# Mutational analysis of a minibinder against an acyl-CoA thioesterase

The target was an acyl-CoA thioesterase from Acidobacteriota.

Target sequence: MARSADGGSSRVGRTTTRVRYPETDRMGVAHHTHFLVWFELGRTELMRDLGCPYAEVEELDGILFPVAEVGARYFAPARYDEVLQITTQLVSARGARVRFEYEIDRAADGSPVAAGFSVHAAVGRDGRPRRLPEGLRSKLSGPRSDRA

Starting minibinder: SRAEAQARLLERFRRRAMALLRRLARRAARRGATLEVEPRGTLVEEGDEPVGSLRVLVRLTRGDAKPRYQRYILRADPNFDDAEAMAREVRARI

Co-folded model of the target and the binder:
């Protein structure tokens, strides 16, 4: 089992997913685009863990986070019915931008499968850039003492 | 400046963590195992104040058995808590 040493930051999230049959080709290998969906799963759960579920931020703060940039590197295939561990780190939340970084490992032996990142622009409902509100920035920074 | 101070802290943390991992590798070798460290990426700033994290992939190989991997994310912290927790786990596997 892959294990992170717990530190003083809650800006790291871990979750798992199992590769489903519709995600694979005839050889049972997942198409590379599904890794972007698995990144999204990771950041969605991390934001929930930080007390900032996307649905609430959109409803209460009027802030959306469309993807401005995404990238991935692939080290090994992911195959049908394998369990993948997704490690997501909130690297930066400044101005009107949020950056996440991802590592996807095979749960059975911990071996690396993929890594990537995404950058999100904070926008209002009108699509215009919005500076992250102080209250949201505070939640995204996390309570340092609570995480120790 | 604050940025320069944080960069020096991150670099000192990296050196200390790598020294610890090298000691663990020597311990593994004495027990007939190979411990390899694949430090990928770099220290990563978190938020508006630089707070480094070191992402470390540890690979343990014993004889002809398949390697076992474990990923650690170590927050750069003067108390060295994450690195010491990693060391305890790795030592138990050796």
């Amino acid at each position: 089992m892959a294990r992170s040493a717990d530190g003083g930051s809650s800006r790291v999230g871990r979750t798992t997913t199992r590769v489903r049959y519709p995600e694979t080709d005839r050889m049972g290998v997942a198409h590379h685009t599904h890794f972007l969906v698995w990144f999204e799963l990771g950041r969605t759960e991390l934001m929930r863990d930080l007390g900032c579920p996307y649905a609430e931020v959109e409803e209460l703060d009027g802030i959306l986070f469309p993807v401005a940039e995404v990238g991935a590197r692939y080290f090994a295939p992911a195959r049908y019915d394998e369990v993948l561990q997704i490690t997501t780190q909130l690297v930066s939340a400044r101005g009107a931008r949020v950056r996440f970084e991802y590592e996807i490992d095979r749960a059975a032996d911990g071996s690396p499968v993929a890594a990537g990142f995404s950058v999100h622009a904070a926008v209002g409902r009108d699509g215009r850039p919005r500076r992250l509100p102080e209250g949201l920035r505070s939640k995204l920074s996390g309570p340092r003492s609570d995480r120790a | 400046s604050r940025a320069e101070a944080q960069a020096r802290l991150l670099e000192r943390f990296r050196r200390r963590a790598m020294a610890l991992l090298r000691r663990l590798a020597r311990r593994a070798a004495r027990r007939g195992a190979t411990l390899e460290v694949e430090p990928r990426g770099t220290l990563v700033e978190e938020g508006d104040e630089p707070v480094g994290s070191l992402r470390v992939l540890v690979r343990l190989t014993r004889g002809d058995a398949k390697p076992r991997y474990q990923r650690y994310i170590l927050r750069a912290d003067p108390n060295f808590d994450d690195a010491e927790a990693m060391a305890r786990e790795v030592r138990a596997r050796i």

All structures and binding effects described here were predicted by computation, not measured in a laboratory.

Design 1. E46V/Q70K/R71V changed three strand residues of the binder. Glu46 had rested against target Arg11 and Gln70 against target Arg3, while Arg71 formed salt bridges with target Glu103 and Asp105. The variant was predicted to be a far weaker binder than the parent sequence. No reliable pose emerged. Losing the positive charge opposite those acidic residues was one plausible cause.

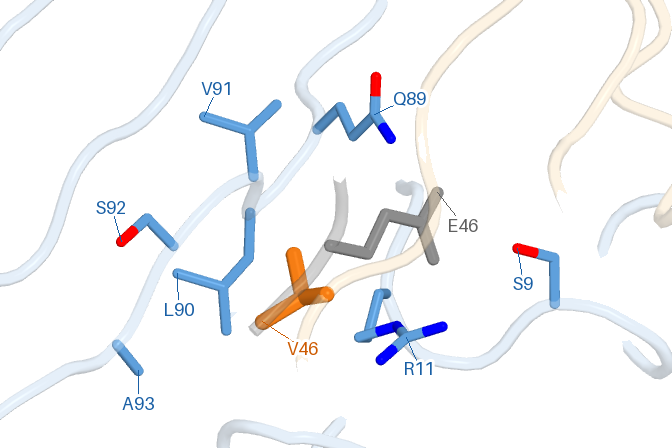
E46V near target Arg11 and Val91, with the old side chain gray, the new one orange and target residues blue. The close-ups each come from a single predicted structure, whose polar contacts are dashed; the text goes by what most predictions agree on, which may be fewer bonds.

Design 2. D48E/R71L/R75Y replaced Arg71 again, along with Asp48, a loop residue without steady contact, and Arg75, which grazed target Gly8 and Ser9. Predicted affinity went down sharply, and the binder could not be placed with confidence. Leucine, like valine, offered no charge to the target's carboxylates.

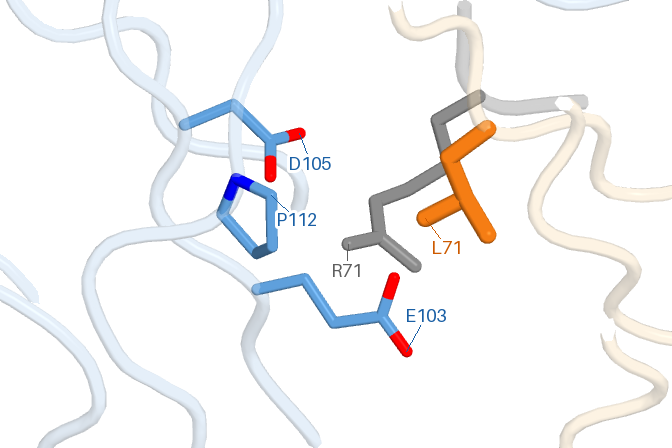
R71L laid onto the parent pose, near target Glu103, Asp105 and Pro112.

Design 3. In E45R/S53L/I73F, the original Glu45 and Ser53 had brushed target Arg94 and Gln89, respectively, and Ile73 had packed against target Val12. The combination was computed to be unfavorable, and its pose was uncertain. Repulsion between the new Arg45 and target Arg94 may have contributed.

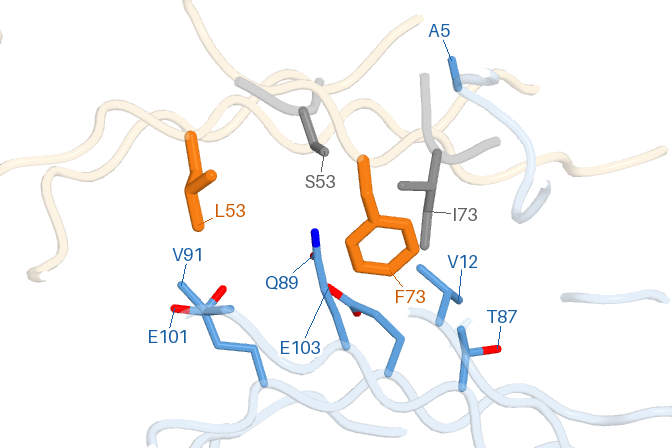
I73F and S53L near target Val12, Thr87 and Gln89.

Design 4. R22E/I73Y altered Arg22, in the first helix and without steady target contact, and Ile73, in the third strand against target Val12. Predicted binding improved greatly, and this became the parent sequence. Tyr73 spread across target Val12, Thr87 and Gln89. The pose shifted, loosening contacts with target Arg3, while binder Glu45 gained a backbone pairing with target Val91, a hydrogen bond to the Ala93 backbone and packing against Arg94. Glu22 made no steady contact, so tyrosine's larger, partly polar surface was the likelier cause, although neither mutation was tested alone.

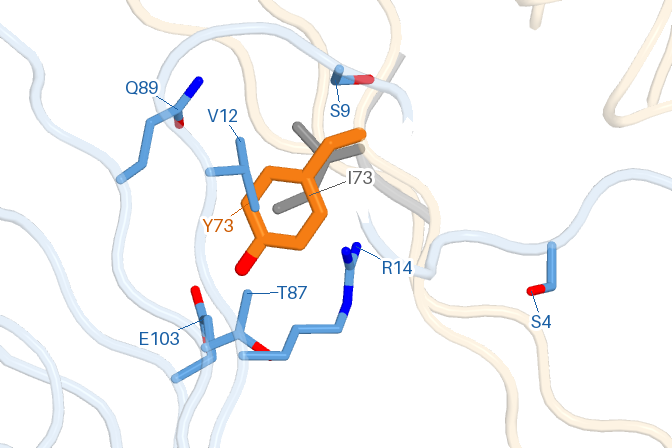
I73Y near target Val12, Thr87, Gln89 and Glu103.

Design 5. E45L/E46R/R68Y replaced Glu45, now salt-bridged to target Arg94, Glu46, hydrogen-bonded to target Ser10, and Arg68, which lightly touched target Ala108 and Asp109. The variant was modelled as a much weaker binder, with no dependable pose. Exchanging two acidic side chains for a hydrophobic and a basic one probably suited this arginine-bearing region poorly.

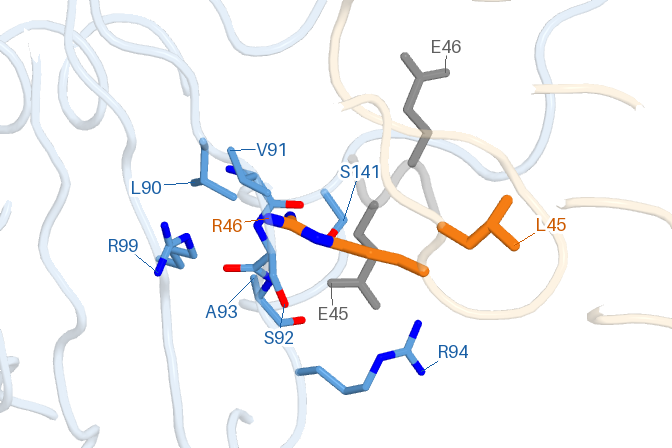
E45L and E46R laid onto the parent pose, near target Val91, Ala93 and Arg94.

Design 6. E4R/E38S changed residues in the first helix and first strand, neither in steady contact with the target. Predicted affinity stayed about the same, and the parent sequence was retained. The replacements also remained clear of the target, which probably explained why even a charge reversal was tolerated.

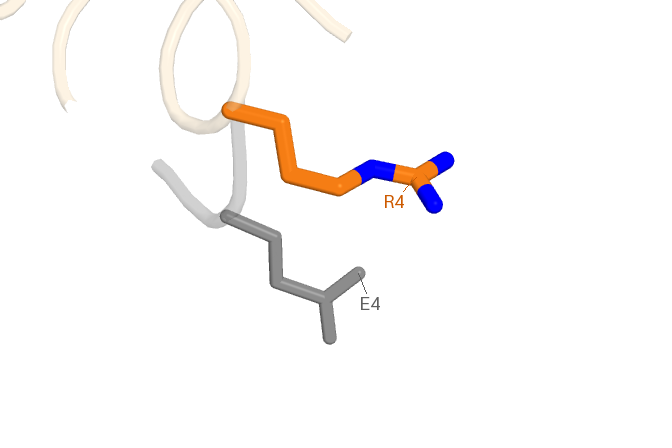
E4R, with no target residue close enough to be drawn.

Design 7. V44N/R68D/E89N replaced Val44, which packed against target Val91, and two peripheral residues: Arg68, near target Asp109, and Glu89, near the target's amino terminus. The mutations were predicted to be strongly unfavorable, and the complex could not be modelled reliably. A polar amide may have been a poor partner for Val91, and binder Asp68 may have repelled Asp109.

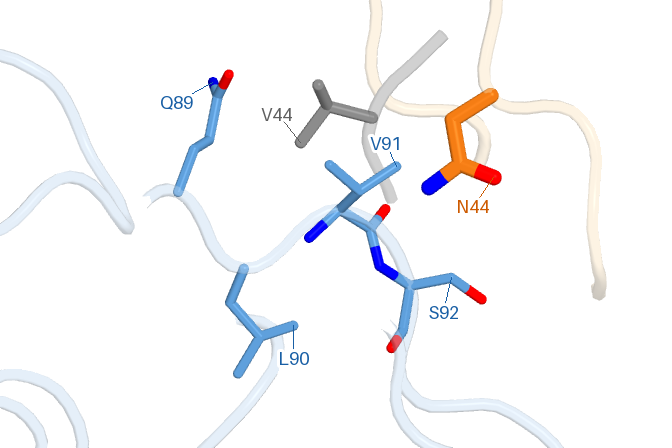
V44N laid onto the parent pose, near target Gln89, Val91 and Ser92.

Design 8. R40Y/R71W substituted aromatic residues for Arg40, which grazed target Glu103, and Arg71, which paired with target Glu103 and Asp105. Computed binding deteriorated severely, leaving no trustworthy pose. The result suggested that aromatic bulk could not replace positive charge over this acidic patch.

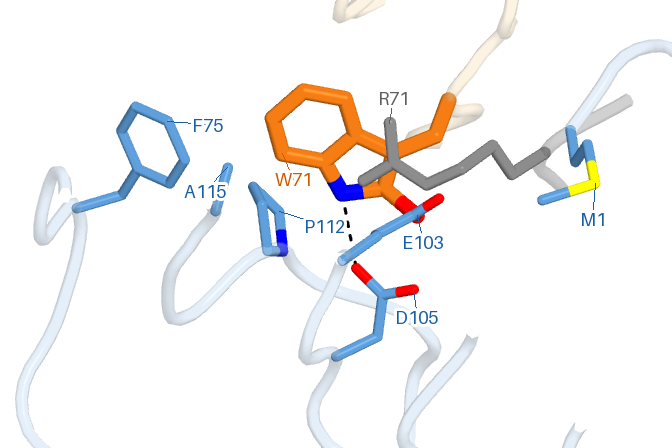
R71W near target Glu103, Asp105 and Pro112.

Design 9. P39S/T42V/P50D changed three residues in the first two strands, none with a steady target contact. The variant was predicted to be a stronger binder and became the parent sequence. Val42 packed against target Val91, and Asp50 formed a salt bridge with target Arg94; Ser39 made no steady contact. Binder Glu45 also reached target Ser141, while binder Arg55 lost its bridge to target Glu103. Added hydrophobic contact and charge pairing could each have helped.

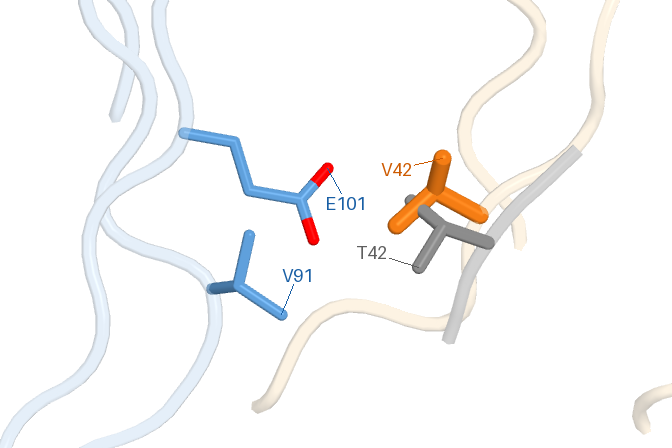
T42V near target Val91 and Glu101.

Design 10. E45T/S53N/E89W replaced Glu45, which paired with the backbone of target Val91 and bridged to Arg94 and Arg137. Ser53 had hydrogen-bonded to target Gln89, and Glu89 had brushed target Ser4 and Ala5. Predicted affinity was essentially unchanged, and the mutations were not kept. Thr45 lost the salt bridges but preserved the backbone pairing and added a hydrogen bond to the Val91 backbone. Asn53 bonded to target Ser9 and Gln89, and Trp89 lay against target Ser4 and Ala5. Either these gains offset the losses or the salt bridges contributed little.

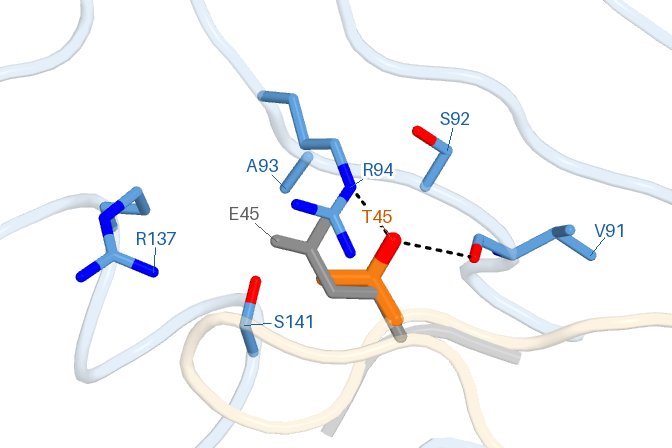
E45T near target Val91, Arg94 and Arg137.

Design 11. Q70R/D82T/M86L altered Gln70, which had no steady contact by this stage, and the second-helix residues Asp82 and Met86, both grazing the target's amino-terminal loop around Ala5. The combination was computed to be favorable and became the parent sequence. The new side chains hardly met the target, so their own contacts did not explain the gain. The effect may have been indirect: binder Glu46 gained a hydrogen bond to target Ser10, and binder Ser53 and the Tyr73 backbone bonded to target Ser9.

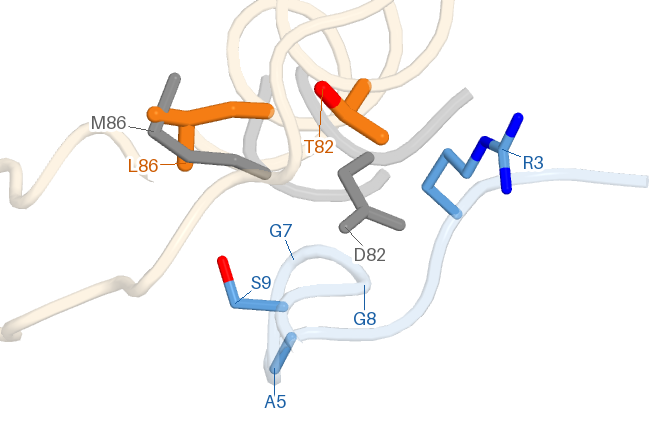
D82T and M86L near target Ala5, Gly7, Gly8 and Ser9.

Design 12. E45R/R55Q/Y73L changed three interface residues. Glu45 had bridged to target Arg94 and Arg137, Arg55 had bound target Gln89 and Glu101, and Tyr73 had covered target Val12 and Thr87 while pairing with the Ser9 backbone. Predicted binding deteriorated markedly. Arg45 placed a like charge beside target Arg94, and Gln55 moved to target Glu103 without a salt bridge. Leu73 kept its packing partners but lost the Ser9 pairing. Since neutral threonine had been tolerated at position 45, repulsion seemed a likelier problem there than the missing acid.

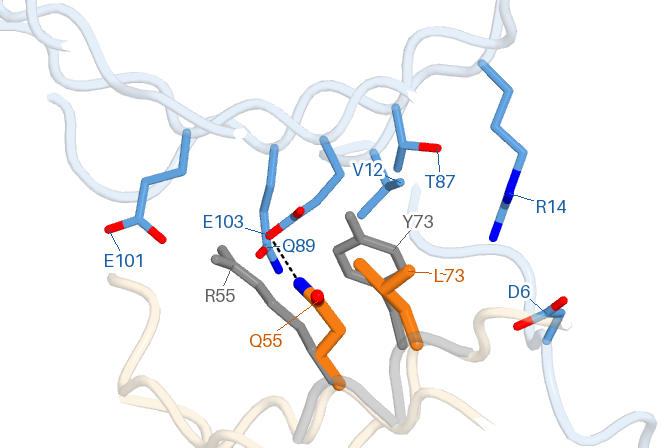
Y73L and R55Q near target Val12, Thr87, Gln89, Glu101 and Glu103.

Design 13. R23E/T82S replaced Arg23, a first-helix residue without steady contact, and Thr82, which skimmed target Gly7. The variant was predicted to be about as effective a binder as the parent sequence, which was retained. Glu23 stayed clear of the target and Ser82 settled against Gly7, a contact apparently too small to matter.

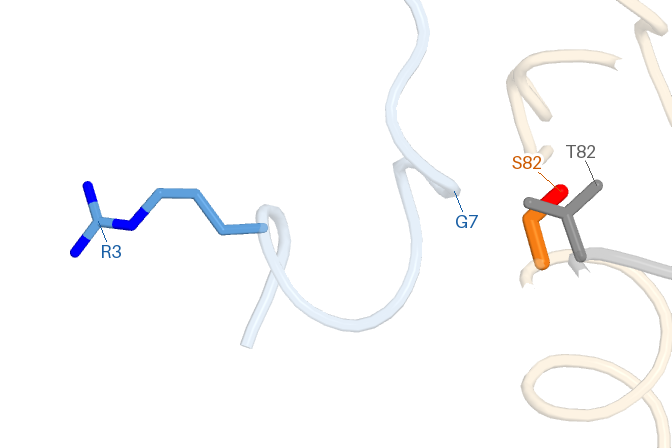
T82S near target Arg3 and Gly7.

Design 14. R55E/Y69R replaced Arg55, the partner of target Gln89 and Glu101, and Tyr69, which paired with the backbone of target Asp109 and lay across Gly110, Ser111 and Pro112. Predicted affinity fell steeply, and no pose was credible. Glu55 would have faced a like charge, and Arg69 lacked a ring to stack against the target's loop. Either could have been responsible.

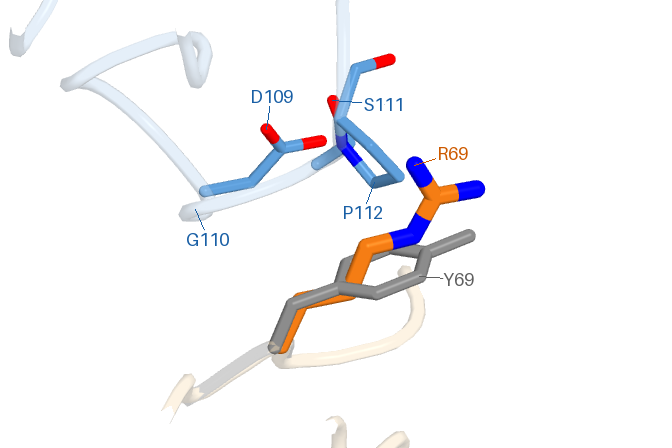
Y69R laid onto the parent pose, near target Asp109, Gly110, Ser111 and Pro112.

Design 15. Y72V/T82N/R88F changed Tyr72, which packed against target Ala5, Thr82, at the fringe near target Gly7, and Arg88, which had no steady contact. The set was modelled as highly unfavorable, with the binder's placement unresolved. These sparse contacts hardly explained so large a loss; the binder's own fold may have been disturbed.

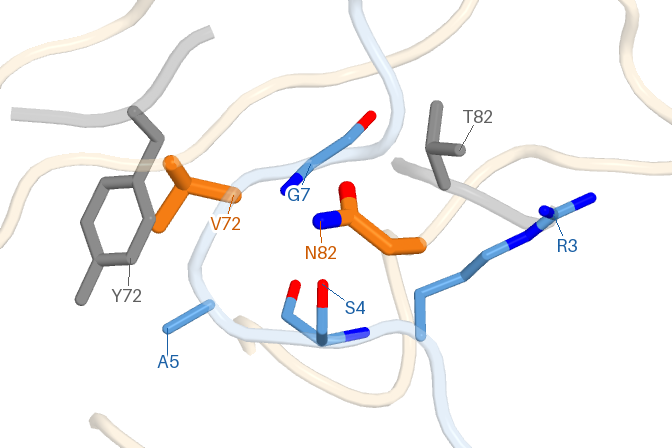
T82N and Y72V laid onto the parent pose, near target Arg3, Ala5 and Gly7.

Design 16. E46Q/R71T/Y73R replaced Glu46, bonded to target Ser10, Arg71, bridged to target Glu103 and Asp105, and Tyr73, seated on target Val12 and Thr87. Computed binding worsened greatly. The pose shifted, Gln46 left Ser10, and Thr71 scarcely reached Glu103. Arg73 formed its own bridge to Glu103 but lost the tyrosine's packing and approached the like-charged target Arg14. One new ion pair apparently could not repay these losses.

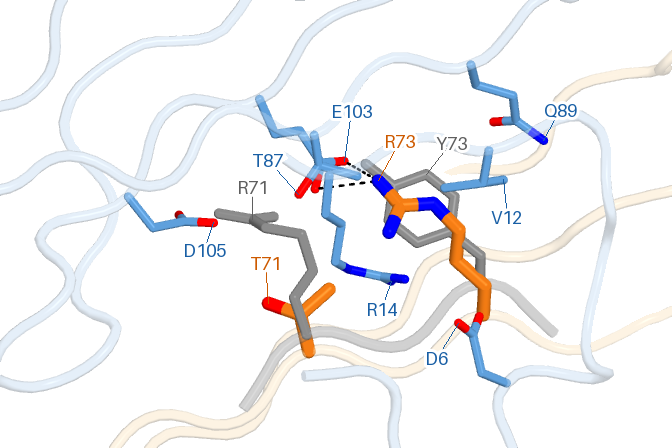
Y73R and R71T near target Val12, Arg14, Thr87, Glu103 and Asp105.

Design 17. L43S/E46G/D81N altered Leu43, which brushed target Val91, Glu46, bonded to target Ser10, and Asp81, which had no steady contact. The variant was predicted to be a weaker binder. Ser43 and Asn81 changed little at the interface, but Gly46 lost the Ser10 bond. Binder Ser53 and Tyr73 also lost bonds to target Ser9, suggesting that Glu46 had helped hold this loop in place.

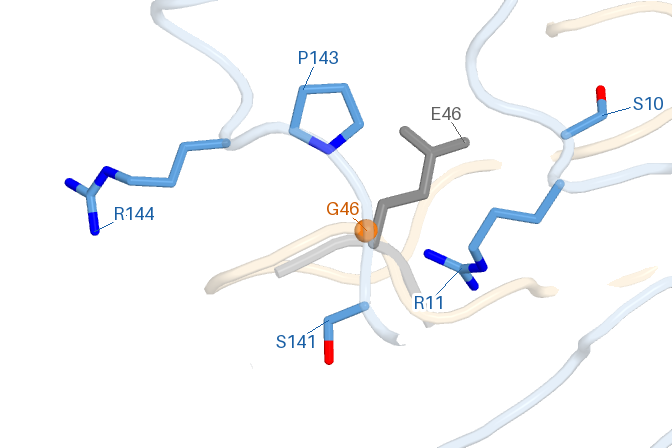
E46G near target Ser10, Arg11 and Ser141.

Design 18. Y69F/R71M/L74W changed three residues of the third strand. Tyr69 had covered target Gly110 to Pro112, Arg71 had paired with target Glu103 and Asp105, and the Leu74 backbone had bonded to target Ser9. Predicted affinity dropped sharply, without a well-defined pose. Phenylalanine preserved the ring at position 69, so the lost charge at 71 or the added bulk at 74 seemed more likely causes.

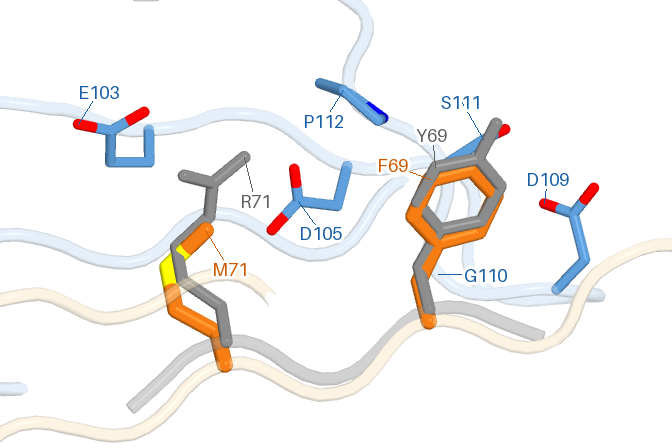
R71M and Y69F laid onto the parent pose, near target Glu103, Asp105, Gly110 and Pro112.

The best sequence overall was design 11, which carried R22E/P39S/T42V/P50D/Q70R/I73Y/D82T/M86L, accumulated from designs 4, 9 and 11. It was predicted to bind far better than the starting minibinder, and its interface was modelled with confidence.

Final sequence: SRAEAQARLLERFRRRAMALLERLARRAARRGATLEVESRGVLVEEGDEDVGSLRVLVRLTRGDAKPRYRRYYLRADPNFDTAEALAREVRARI

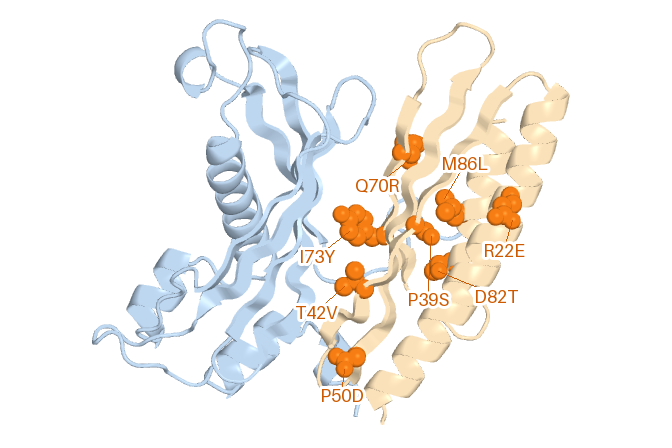
The whole final complex, with the target pale blue, the binder pale orange and side chains that differ from the start as orange spheres.

The predictions favored a binder that matched each part of this target with different chemistry. Target Glu101, Glu103 and Asp105 called for positive charge, supplied by binder Arg40, Arg55 and Arg71. Every design that replaced Arg55 or Arg71 fared much worse, although other mutations always accompanied the change. Target Val91 suited small hydrophobic residues at binder positions 42 and 44. Near target Arg94, the models favored aspartate at binder position 50 and glutamate at 45, where threonine preserved the backbone pairing and was tolerated.

Tyrosine was preferred at binder position 73, over target Val12 and Thr87, and at 69, over target Gly110 to Pro112. The target's amino-terminal loop was held by hydrogen bonds from binder Glu46, Ser53 and the backbone of residues 73 to 75, with Tyr72 against target Ala5. The predictions argued against removing Glu46, neutralizing Arg71, putting a polar residue at 44, or placing like charges opposite target Arg94 or Glu101.